Designing a minibinder against the phosphatase KdsC

The target is 3-deoxy-D-manno-octulosonate 8-phosphate phosphatase KdsC from Bacteroidota, possibly one domain of it: MEHRIKAVLTDIDGVWTDGRIYLNDEGKSFKAFNNLDSVGVSLLRMAEIPVIIITGEDSEVIRRRAEQLKIKFVFTGARNKLLVAETILNDLDIKLEECAFIGDDLADLALLKASGFGAVPSNATEFLKSQVSNVLSRSGGNGAFREFSELVLQQCGILDQIQQLFLDKIASKNY

The starting design is a 63-residue minibinder: DDDYYIIIDLSDIDDDDDESDEEVYKEIKKLIKAAKKFIKDNNIKPDDPVYLKGKKDKIKLKK

In silico complex, binder last:
Amino acid sequence: MEHRIKAVLTDIDGVWTDGRIYLNDEGKSFKAFNNLDSVGVSLLRMAEIPVIIITGEDSEVIRRRAEQLKIKFVFTGARNKLLVAETILNDLDIKLEECAFIGDDLADLALLKASGFGAVPSNATEFLKSQVSNVLSRSGGNGAFREFSELVLQQCGILDQIQQLFLDKIASKNY
Amino acid sequence: DDDYYIIIDLSDIDDDDDESDEEVYKEIKKLIKAAKKFIKDNNIKPDDPVYLKGKKDKIKLKK
């Protein structure tokens, strides 16, 4: 039986991070990620739901985090996120109504509205929250993507099943 | 199951309004197709990311 949501699209800054920009005197930057979100990615992978990153920023930190989590498609430097999403989803034979998207700011709004399940973390502005149906209880960098991942699996009716598979996999590796 | 990992950098795609949405769409499609062809032609292992940058012809694997 096919899932209601077939792909998860995500921004990074303000979603996987708290949106802060960290720079040193040499102009080097870093980002702080939350390990709660790593398990969210793993749960979606177990459900065979690909995660696709679409971010306006291009940085080595984002590329390295995506590699760590084996994210299937990563689009950096994206100005028009809806256009990028349409392109990759069409390549995968997935409709916009069959994708979920989490984003946190104005650049995300068109895709939030076009997706089948759009959500914003609790740190989004009041305007952005007023424009979407789903406002998360967790903020960016503090488990918002994890919460989103679990809501997607709940929308597909498989959250308990996937959580049990994850637990079973942990137990079997202990032998 | 084809487990491949594709990273596409769009930062060099012209963000001037002169570049139409259709031209950007075509470039993104071209990049996706080029990555898939490169993976297939070179038997790239599923855990190795393929990196492309828009408006450049070269594809590389990250070490």
């Amino acid at each position: 039986m096919e899932h209601r949501i077939k792909a998860v699209l995500t921004d990074i800054d303000g979603v996987w991070t708290d949106g802060r920009i960290y720079l040193n005197d040499e102009g080097k930057s870093f980002k702080a990620f939350n390990n709660l979100d790593s398990v969210g990615v793993s749960l979606l992978r177990m459900a065979e739901i690909p995660v696709i990153i679409i971010t306006g920023e291009d940085s080595e930190v984002i590329r390295r985090r995506a590699e760590q989590l084996k994210i299937k498609f990563v689009f950096t430097g994206a100005r028009n996120k809806l256009l990028v999403a349409e392109t990759i989803l069409n390549d995968l034979d997935i409709k916009l109504e069959e994708c979920a998207f989490i984003g946190d700011d104005l650049a995300d709004l068109a895709l939030l509205k076009a997706s089948g399940f759009g959500a914003v973390p609790s740190n989004a502005t009041e305007f952005l929250k007023s424009q979407v149906s789903n406002v998360l209880s967790r903020s960016g960098g503090n488990g918002a993507f994890r919460e989103f991942s679990e809501l997607v699996l709940q929308q597909c009716g498989i959250l308990d099943q996937i959580q049990q598979l994850f637990l079973d996999k942990i137990a079997s590796k202990n032998y | 199951d084809d487990d491949y990992y594709i990273i596409i950098d769009l930062s060099d795609i012209d963000d001037d309004d002169d570049e139409s949405d259709e031209e950007v769409y075509k470039e993104i499609k071209k990049l996706i197709k080029a990555a898939k062809k490169f993976i297939k032609d070179n038997n790239i292992k599923p855990d190795d990311p393929v990196y492309l940058k828009g408006k450049k012809d070269k594809i590389k694997l990250k070490k």

All structures and binding outcomes here are predicted by a model that scores the interface, not measured.

Trial 1. I32L/A34K changes the binder's helix, where I32 rests against target F75 and I88, and A34 has no lasting target contact. The calculation rates this about level with the starting design, which remains the current lead. L32 keeps target I88 and trades F75 for F73 and D91, while K34 finds no steady partner. A similar aliphatic side chain appears tolerable on this largely hydrophobic patch.

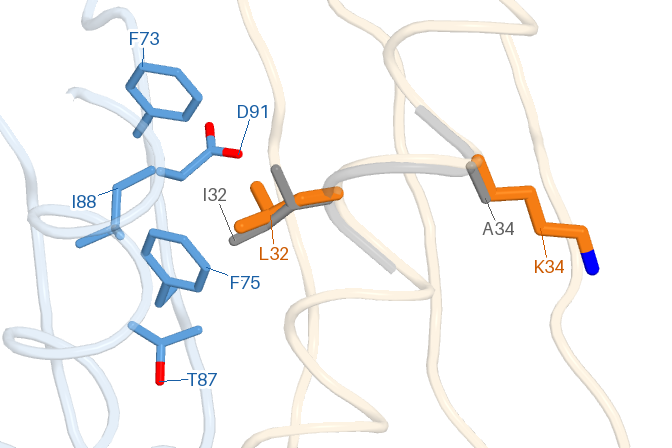
I32L/A34K near target F73, F75, T87, I88 and D91, with old side chains gray, new ones orange and target residues blue. Throughout, dashed lines are the polar contacts of just the one model drawn; some don't hold up in repeat predictions, and the text doesn't count them.

Trial 2. Y25F/K62R alters helix residue Y25, which lies against target L83 and T87 and hydrogen-bonds to N90, and loop residue K62, which forms salt bridges with target E60 and E67. The variant is inferior by the score. F25 keeps the packing but loses the hydrogen bond. R62 retains target E60, leaves E67 and sits against the like-charged R63. Binder D47 and Y51 also lose polar contacts, so the cost may be spread across several sites.

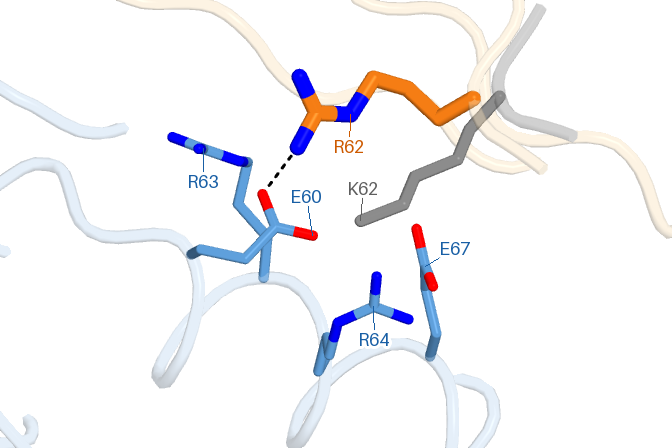
K62R with target E60, R63, R64 and E67.

Trial 3. L10M/S11K changes the loop after the binder's first strand. L10 nestles against target F75, A78 and V84 and makes a backbone hydrogen bond to T76, while S11 grazes T76 and G77. Predicted binding is far weaker, and the model cannot place the binder reliably. Flexible methionine may fill the hydrophobic site less well, or lysine may crowd the turn.

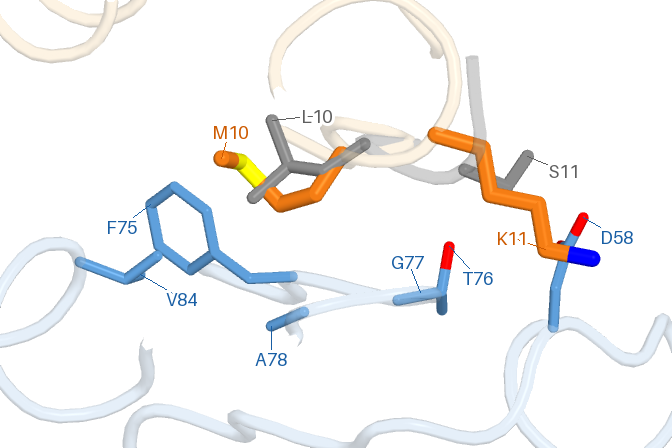
L10M/S11K beside target D58, F75, T76, G77, A78 and V84.

Trial 4. Y4F/Y5W/D9S/S11K spans the first strand and its flanks. Y4 brushes target K72, Y5 covers K70, I71 and K72, D9 sits against the like-charged D58, and S11 skims T76 and G77. The calculation strongly disfavors the set and gives no dependable binding mode. S11K now appears in two poor variants, which casts suspicion on it without isolating it.

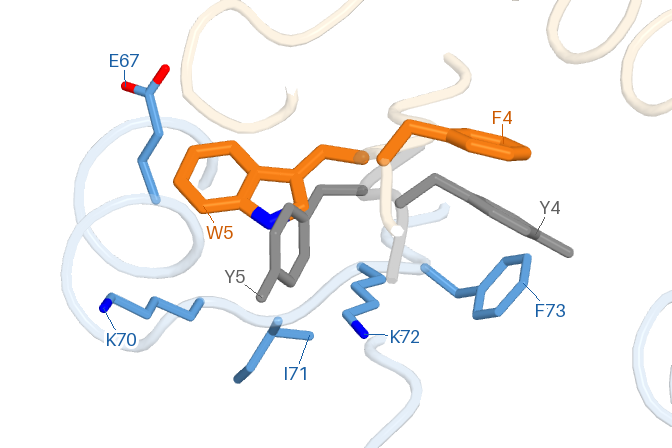
Y5W and Y4F near target E67 and K70 to F73.

Trial 5. In I7N/V24A/I28V/P49I, strand residue I7 starts against target R63 and V74, helix residue V24 against L83, I28 against V84 and T87, and loop residue P49 against E67. This design is far inferior by the score, with an uncertain placement. Three of the changes shrink a hydrophobic contact or make it polar, so lost packing is a plausible cause.

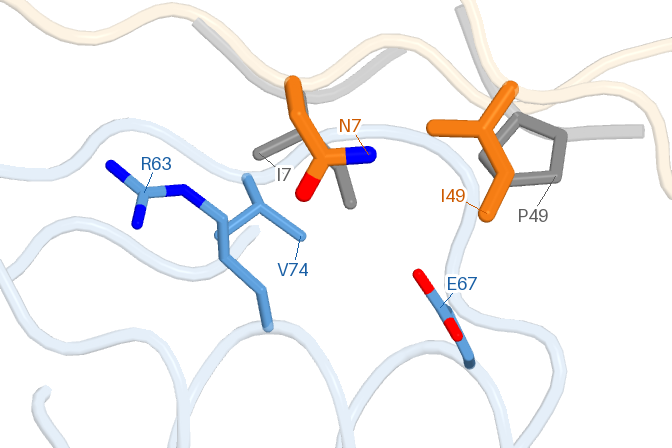
I7N and P49I with target R63, E67 and V74.

Trial 6. I8T/D15E/D16E/D47N replaces I8, which leans on target F75 and pairs its backbone with V74 and T76. Binder D15 just reaches target R79, D16 has no steady partner, and D47 forms a salt bridge with target K70. The variant is predicted to bind much more weakly, and no reliable complex emerges. Threonine suits a strand but offers the aromatic ring less nonpolar surface, and losing the charge on binder residue 47 may add to the cost.

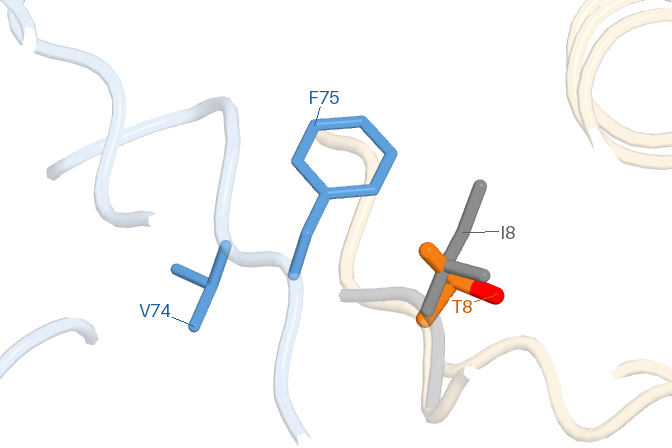
I8T beside target V74 and F75.

Trial 7. Y5M/I6V changes neighboring strand residues. Y5 lies across target K70, I71 and K72, while I6 touches F73 and makes backbone hydrogen bonds with K72 and V74. The pair is favored by the calculation and becomes the current lead. M5 settles against target E67 and K70, and V6 keeps the contacts of isoleucine. Flexible methionine may fit those long side chains better than a ring does, though neither change is tested alone.

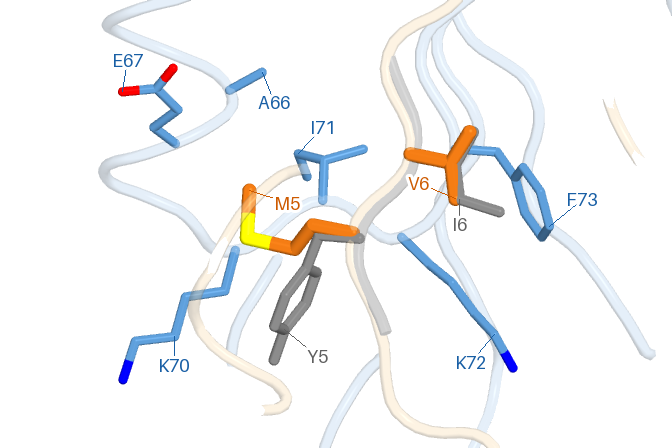
Y5M/I6V with target A66, E67 and K70 to F73.

Trial 8. D21E/Y25F/I32F/K36E runs along the binder's helix. D21 touches target L83, Y25 contacts L83, T87 and N90, I32 meets F75 and I88, and K36 forms a salt bridge with D91. The result is far inferior to the current lead by the score, and its docking is unresolved. Glutamate would put a like charge near target D91, and phenylalanine may be too bulky for the site that I32 fills.

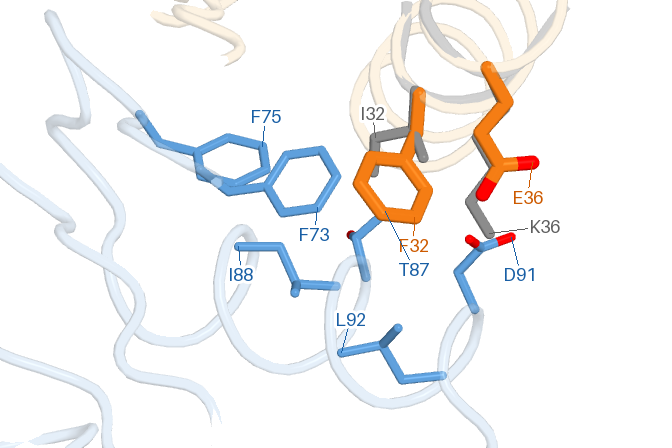
I32F and K36E near target F73, F75, T87, I88, D91 and L92.

Trial 9. I7L/D9N/D17E/Y51D involves both binder strands. I7 contacts target R63 and V74, D9 is near D58, D17 has no steady partner, and Y51 rests on R63. The calculation heavily disfavors the variant and leaves its position in doubt. Any relief of repulsion from target D58 is apparently outweighed, perhaps by removing the ring that lies against R63.

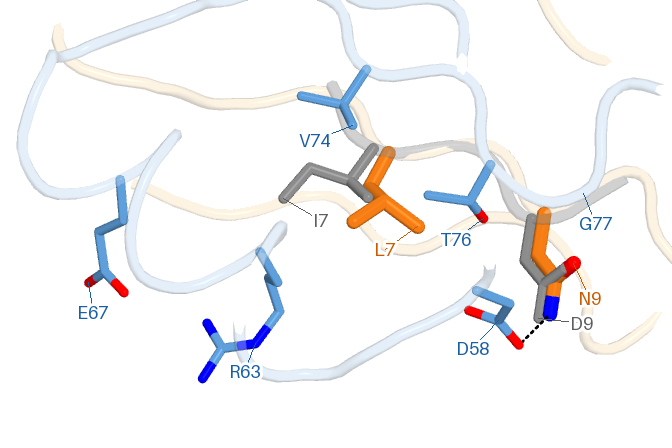
I7L and D9N with target D58, R63, E67, V74, T76 and G77.

Trial 10. M5D/D17Y replaces M5, which lies against target E67 and K70, and loop residue D17, which holds no lasting contact. Much weaker binding is predicted, with no trustworthy arrangement of the chains. Aspartate is a poor strand former and would bring negative charge toward target E67, although D17Y could also contribute.

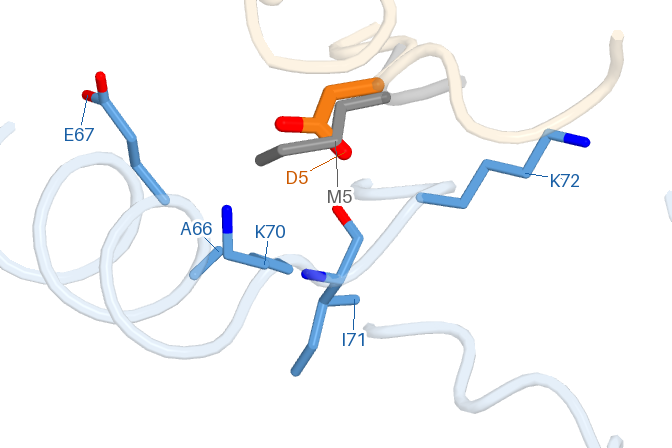
M5D near target A66, E67, K70, I71 and K72.

Trial 11. I7V/D9P/I32R/K62Q alters I7, against target R63 and V74; D9, near D58; I32, against F75 and I88; and K62, now paired with E60 and close to R63. By the score it is greatly inferior, and the model settles on no clear complex. Proline may distort the pairing strand, while arginine would push a charge into a hydrophobic patch.

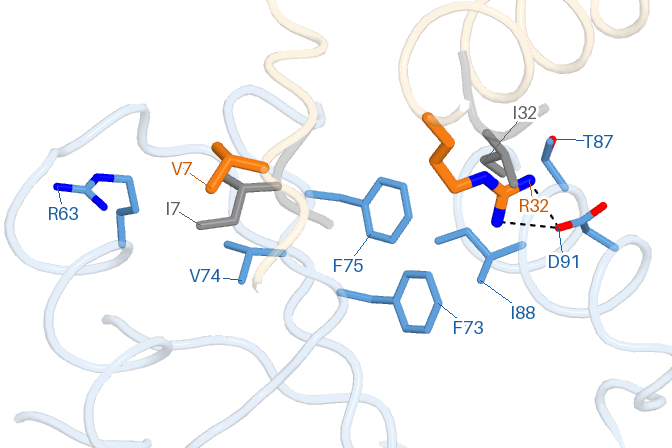
I32R and I7V with target R63, F73 to F75, T87, I88 and D91.

Trial 12. In Y4Q/S11P/I28V/K62R, Y4 starts against target K72 and F73, and S11 lightly meets D58, T76 and G77. Binder I28 contacts target V84 and T87, and K62 bridges to E60. The set is strongly disfavored by the calculation and cannot be docked with confidence. I28V and K62R each recur from an unfavorable trial, but a stiffened turn or the lost aromatic contact could equally be responsible.

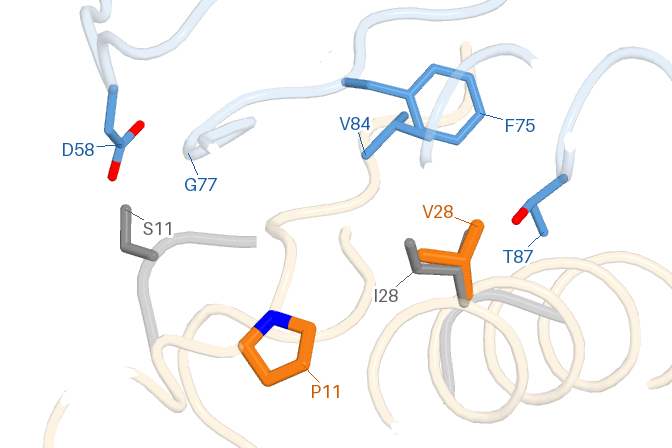
I28V and S11P near target D58, F75, G77, V84 and T87.

Trial 13. L10H/D21N replaces L10, seated among target F75, A78 and V84, and D21, which touches target L83. The design is predicted to bind far more weakly, and its placement is unreliable. A polar ring probably suits this nonpolar site poorly. Both replacements of L10 fare badly, though each has a companion change.

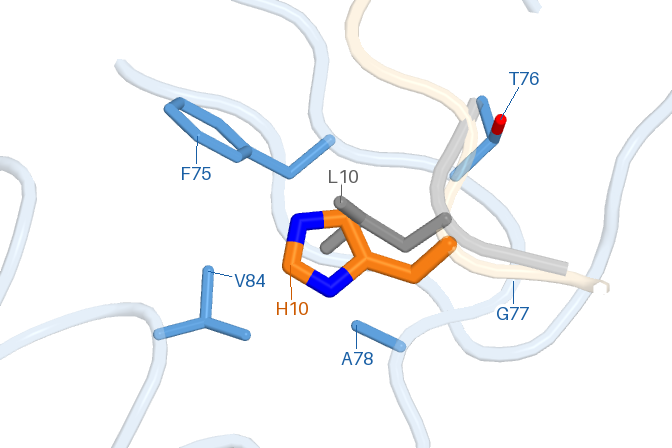
L10H with target F75 to A78 and V84.

Trial 14. M5W/I8F changes M5, against target E67 and K70, and I8, against target F75. The pair is far inferior by the score. W5 covers target K70, I71 and K72, much as the original tyrosine does, and F8 reaches F73 and F75 with its backbone pairing intact. However, binder Y4 and V6 lose target F73, and I32 loses F75. The added bulk seems to displace neighbors from those rings.

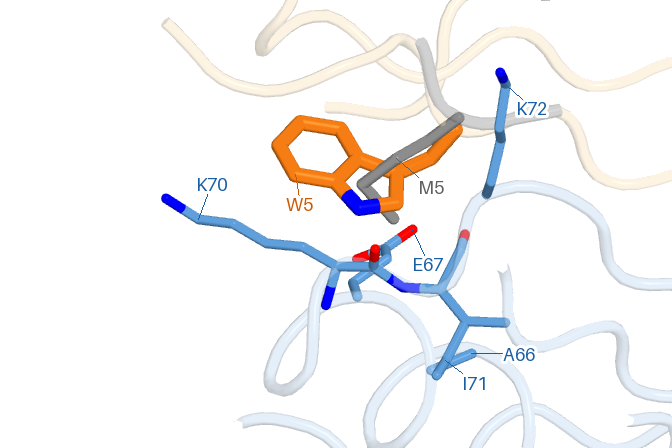
M5W beside target A66, E67, K70, I71 and K72.

Trial 15. M5Q/I7Y/D9S/P49L changes M5, on target E67 and K70; I7, on R63 and V74; D9, near D58; and P49, on E67. The calculation disfavors it by a wide margin. Q5 hydrogen-bonds to the backbone of target A66 and I71, Y7 lies against R63, V74 and T76, and S9 hydrogen-bonds to D58. L49 only grazes the target, and binder Y4, Y25 and Y51 each lose a contact. Those losses may outweigh the new bonds, but the contacts do not clearly explain so large a drop.

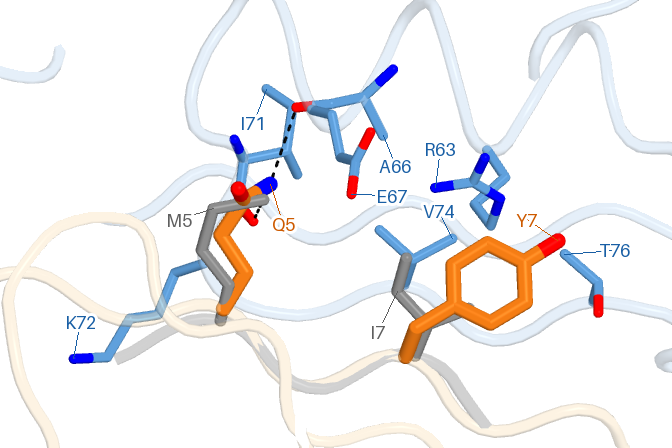
M5Q and I7Y with target R63, A66, E67, I71, K72, V74 and T76.

Trial 16. V6I/Y25K replaces V6, which pairs with target K72 and V74 and touches F73, and Y25, which contacts target L83, T87 and N90. Predicted binding is tighter, and this becomes the current lead. The restored I6 makes the same contacts as valine. K25 stays against target L83 and gains a salt bridge with E86, while binder K29 reaches target T87. The new charge pair may help, but it is not isolated from V6I.

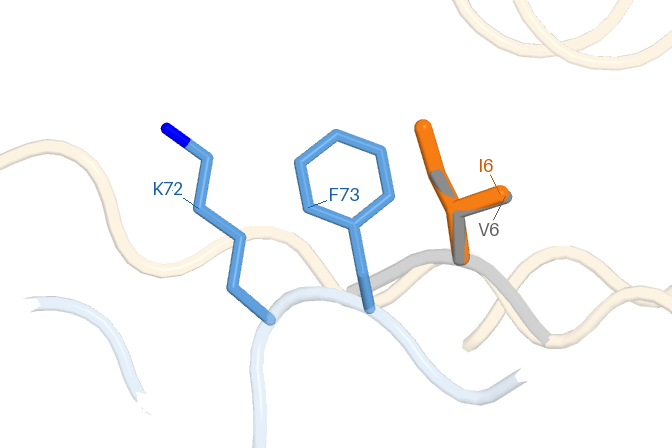
V6I beside target K72 and F73.

Trial 17. D2Q/I7Y/D14W/K29Q changes D2, which forms a salt bridge with target K72; I7, against R63 and V74; loop residue D14, against R79; and helix residue K29, against T87. The variant is superior by the score and becomes the current lead. Y7 adds packing against target A66 and E67 and hydrogen-bonds to the backbone of A66, E67 and I71. W14 spreads over target A78, R79 and N80, with a backbone hydrogen bond to R79. Q2 and Q29 make little or no contact, and binder D3 takes over the bridge to target K72. The two aromatics plausibly drive the gain. I7Y lacks these hydrogen bonds in trial 15, where Q5 binds target A66 and I71, so its value may depend on its neighbors.

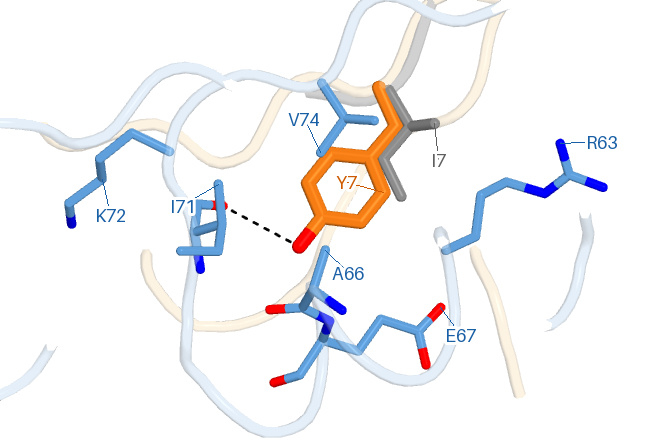
I7Y with target R63, A66, E67, I71, K72 and V74.

The best design overall carries D2Q/Y5M/I7Y/D14W/Y25K/K29Q and is predicted to bind far more tightly than the start, with a confidently modelled interface: DQDYMIYIDLSDIWDDDDESDEEVKKEIQKLIKAAKKFIKDNNIKPDDPVYLKGKKDKIKLKK

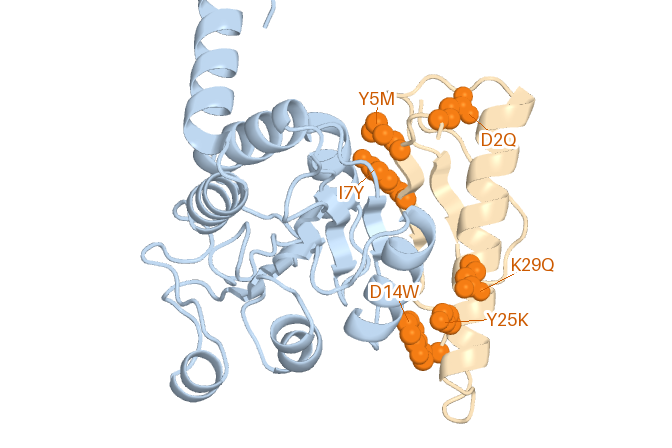
The final complex, with the target pale blue, the binder pale orange and side chains that differ from the start as orange spheres.

The predictions favor a binder strand whose backbone pairs with target K72, V74 and T76 through binder positions 6, 8 and 10. Aliphatic side chains there (isoleucine or valine at 6, I8 and L10) cover target F73, F75 and V84. Binder V24, I28 and isoleucine or leucine at 32 extend that packing across the target helix from L83 to I88. Around this core, the favored design has flexible M5 against target K70, Y7 reaching the backbone of A66, E67 and I71, W14 over the A78 to N80 loop, and K25 against L83 and T87. Binder P49 and Y51 meet target E67 and R63. Complementary charges line the rim, pairing binder D3, D17, K36 and K62 with target K72, R79, D91 and E67, respectively.

The calculation disfavors variants that shrink the hydrophobic core, make it polar or crowd it with rings at binder positions 8 or 32. The same goes for variants with proline at 9 or 11, lysine at 11, tryptophan at 5, or an acid at 5 or 36. No variant replacing binder D9 is favored, despite its like-charged neighbor, target D58. Because changes always come in groups, these preferences for single positions remain inferences.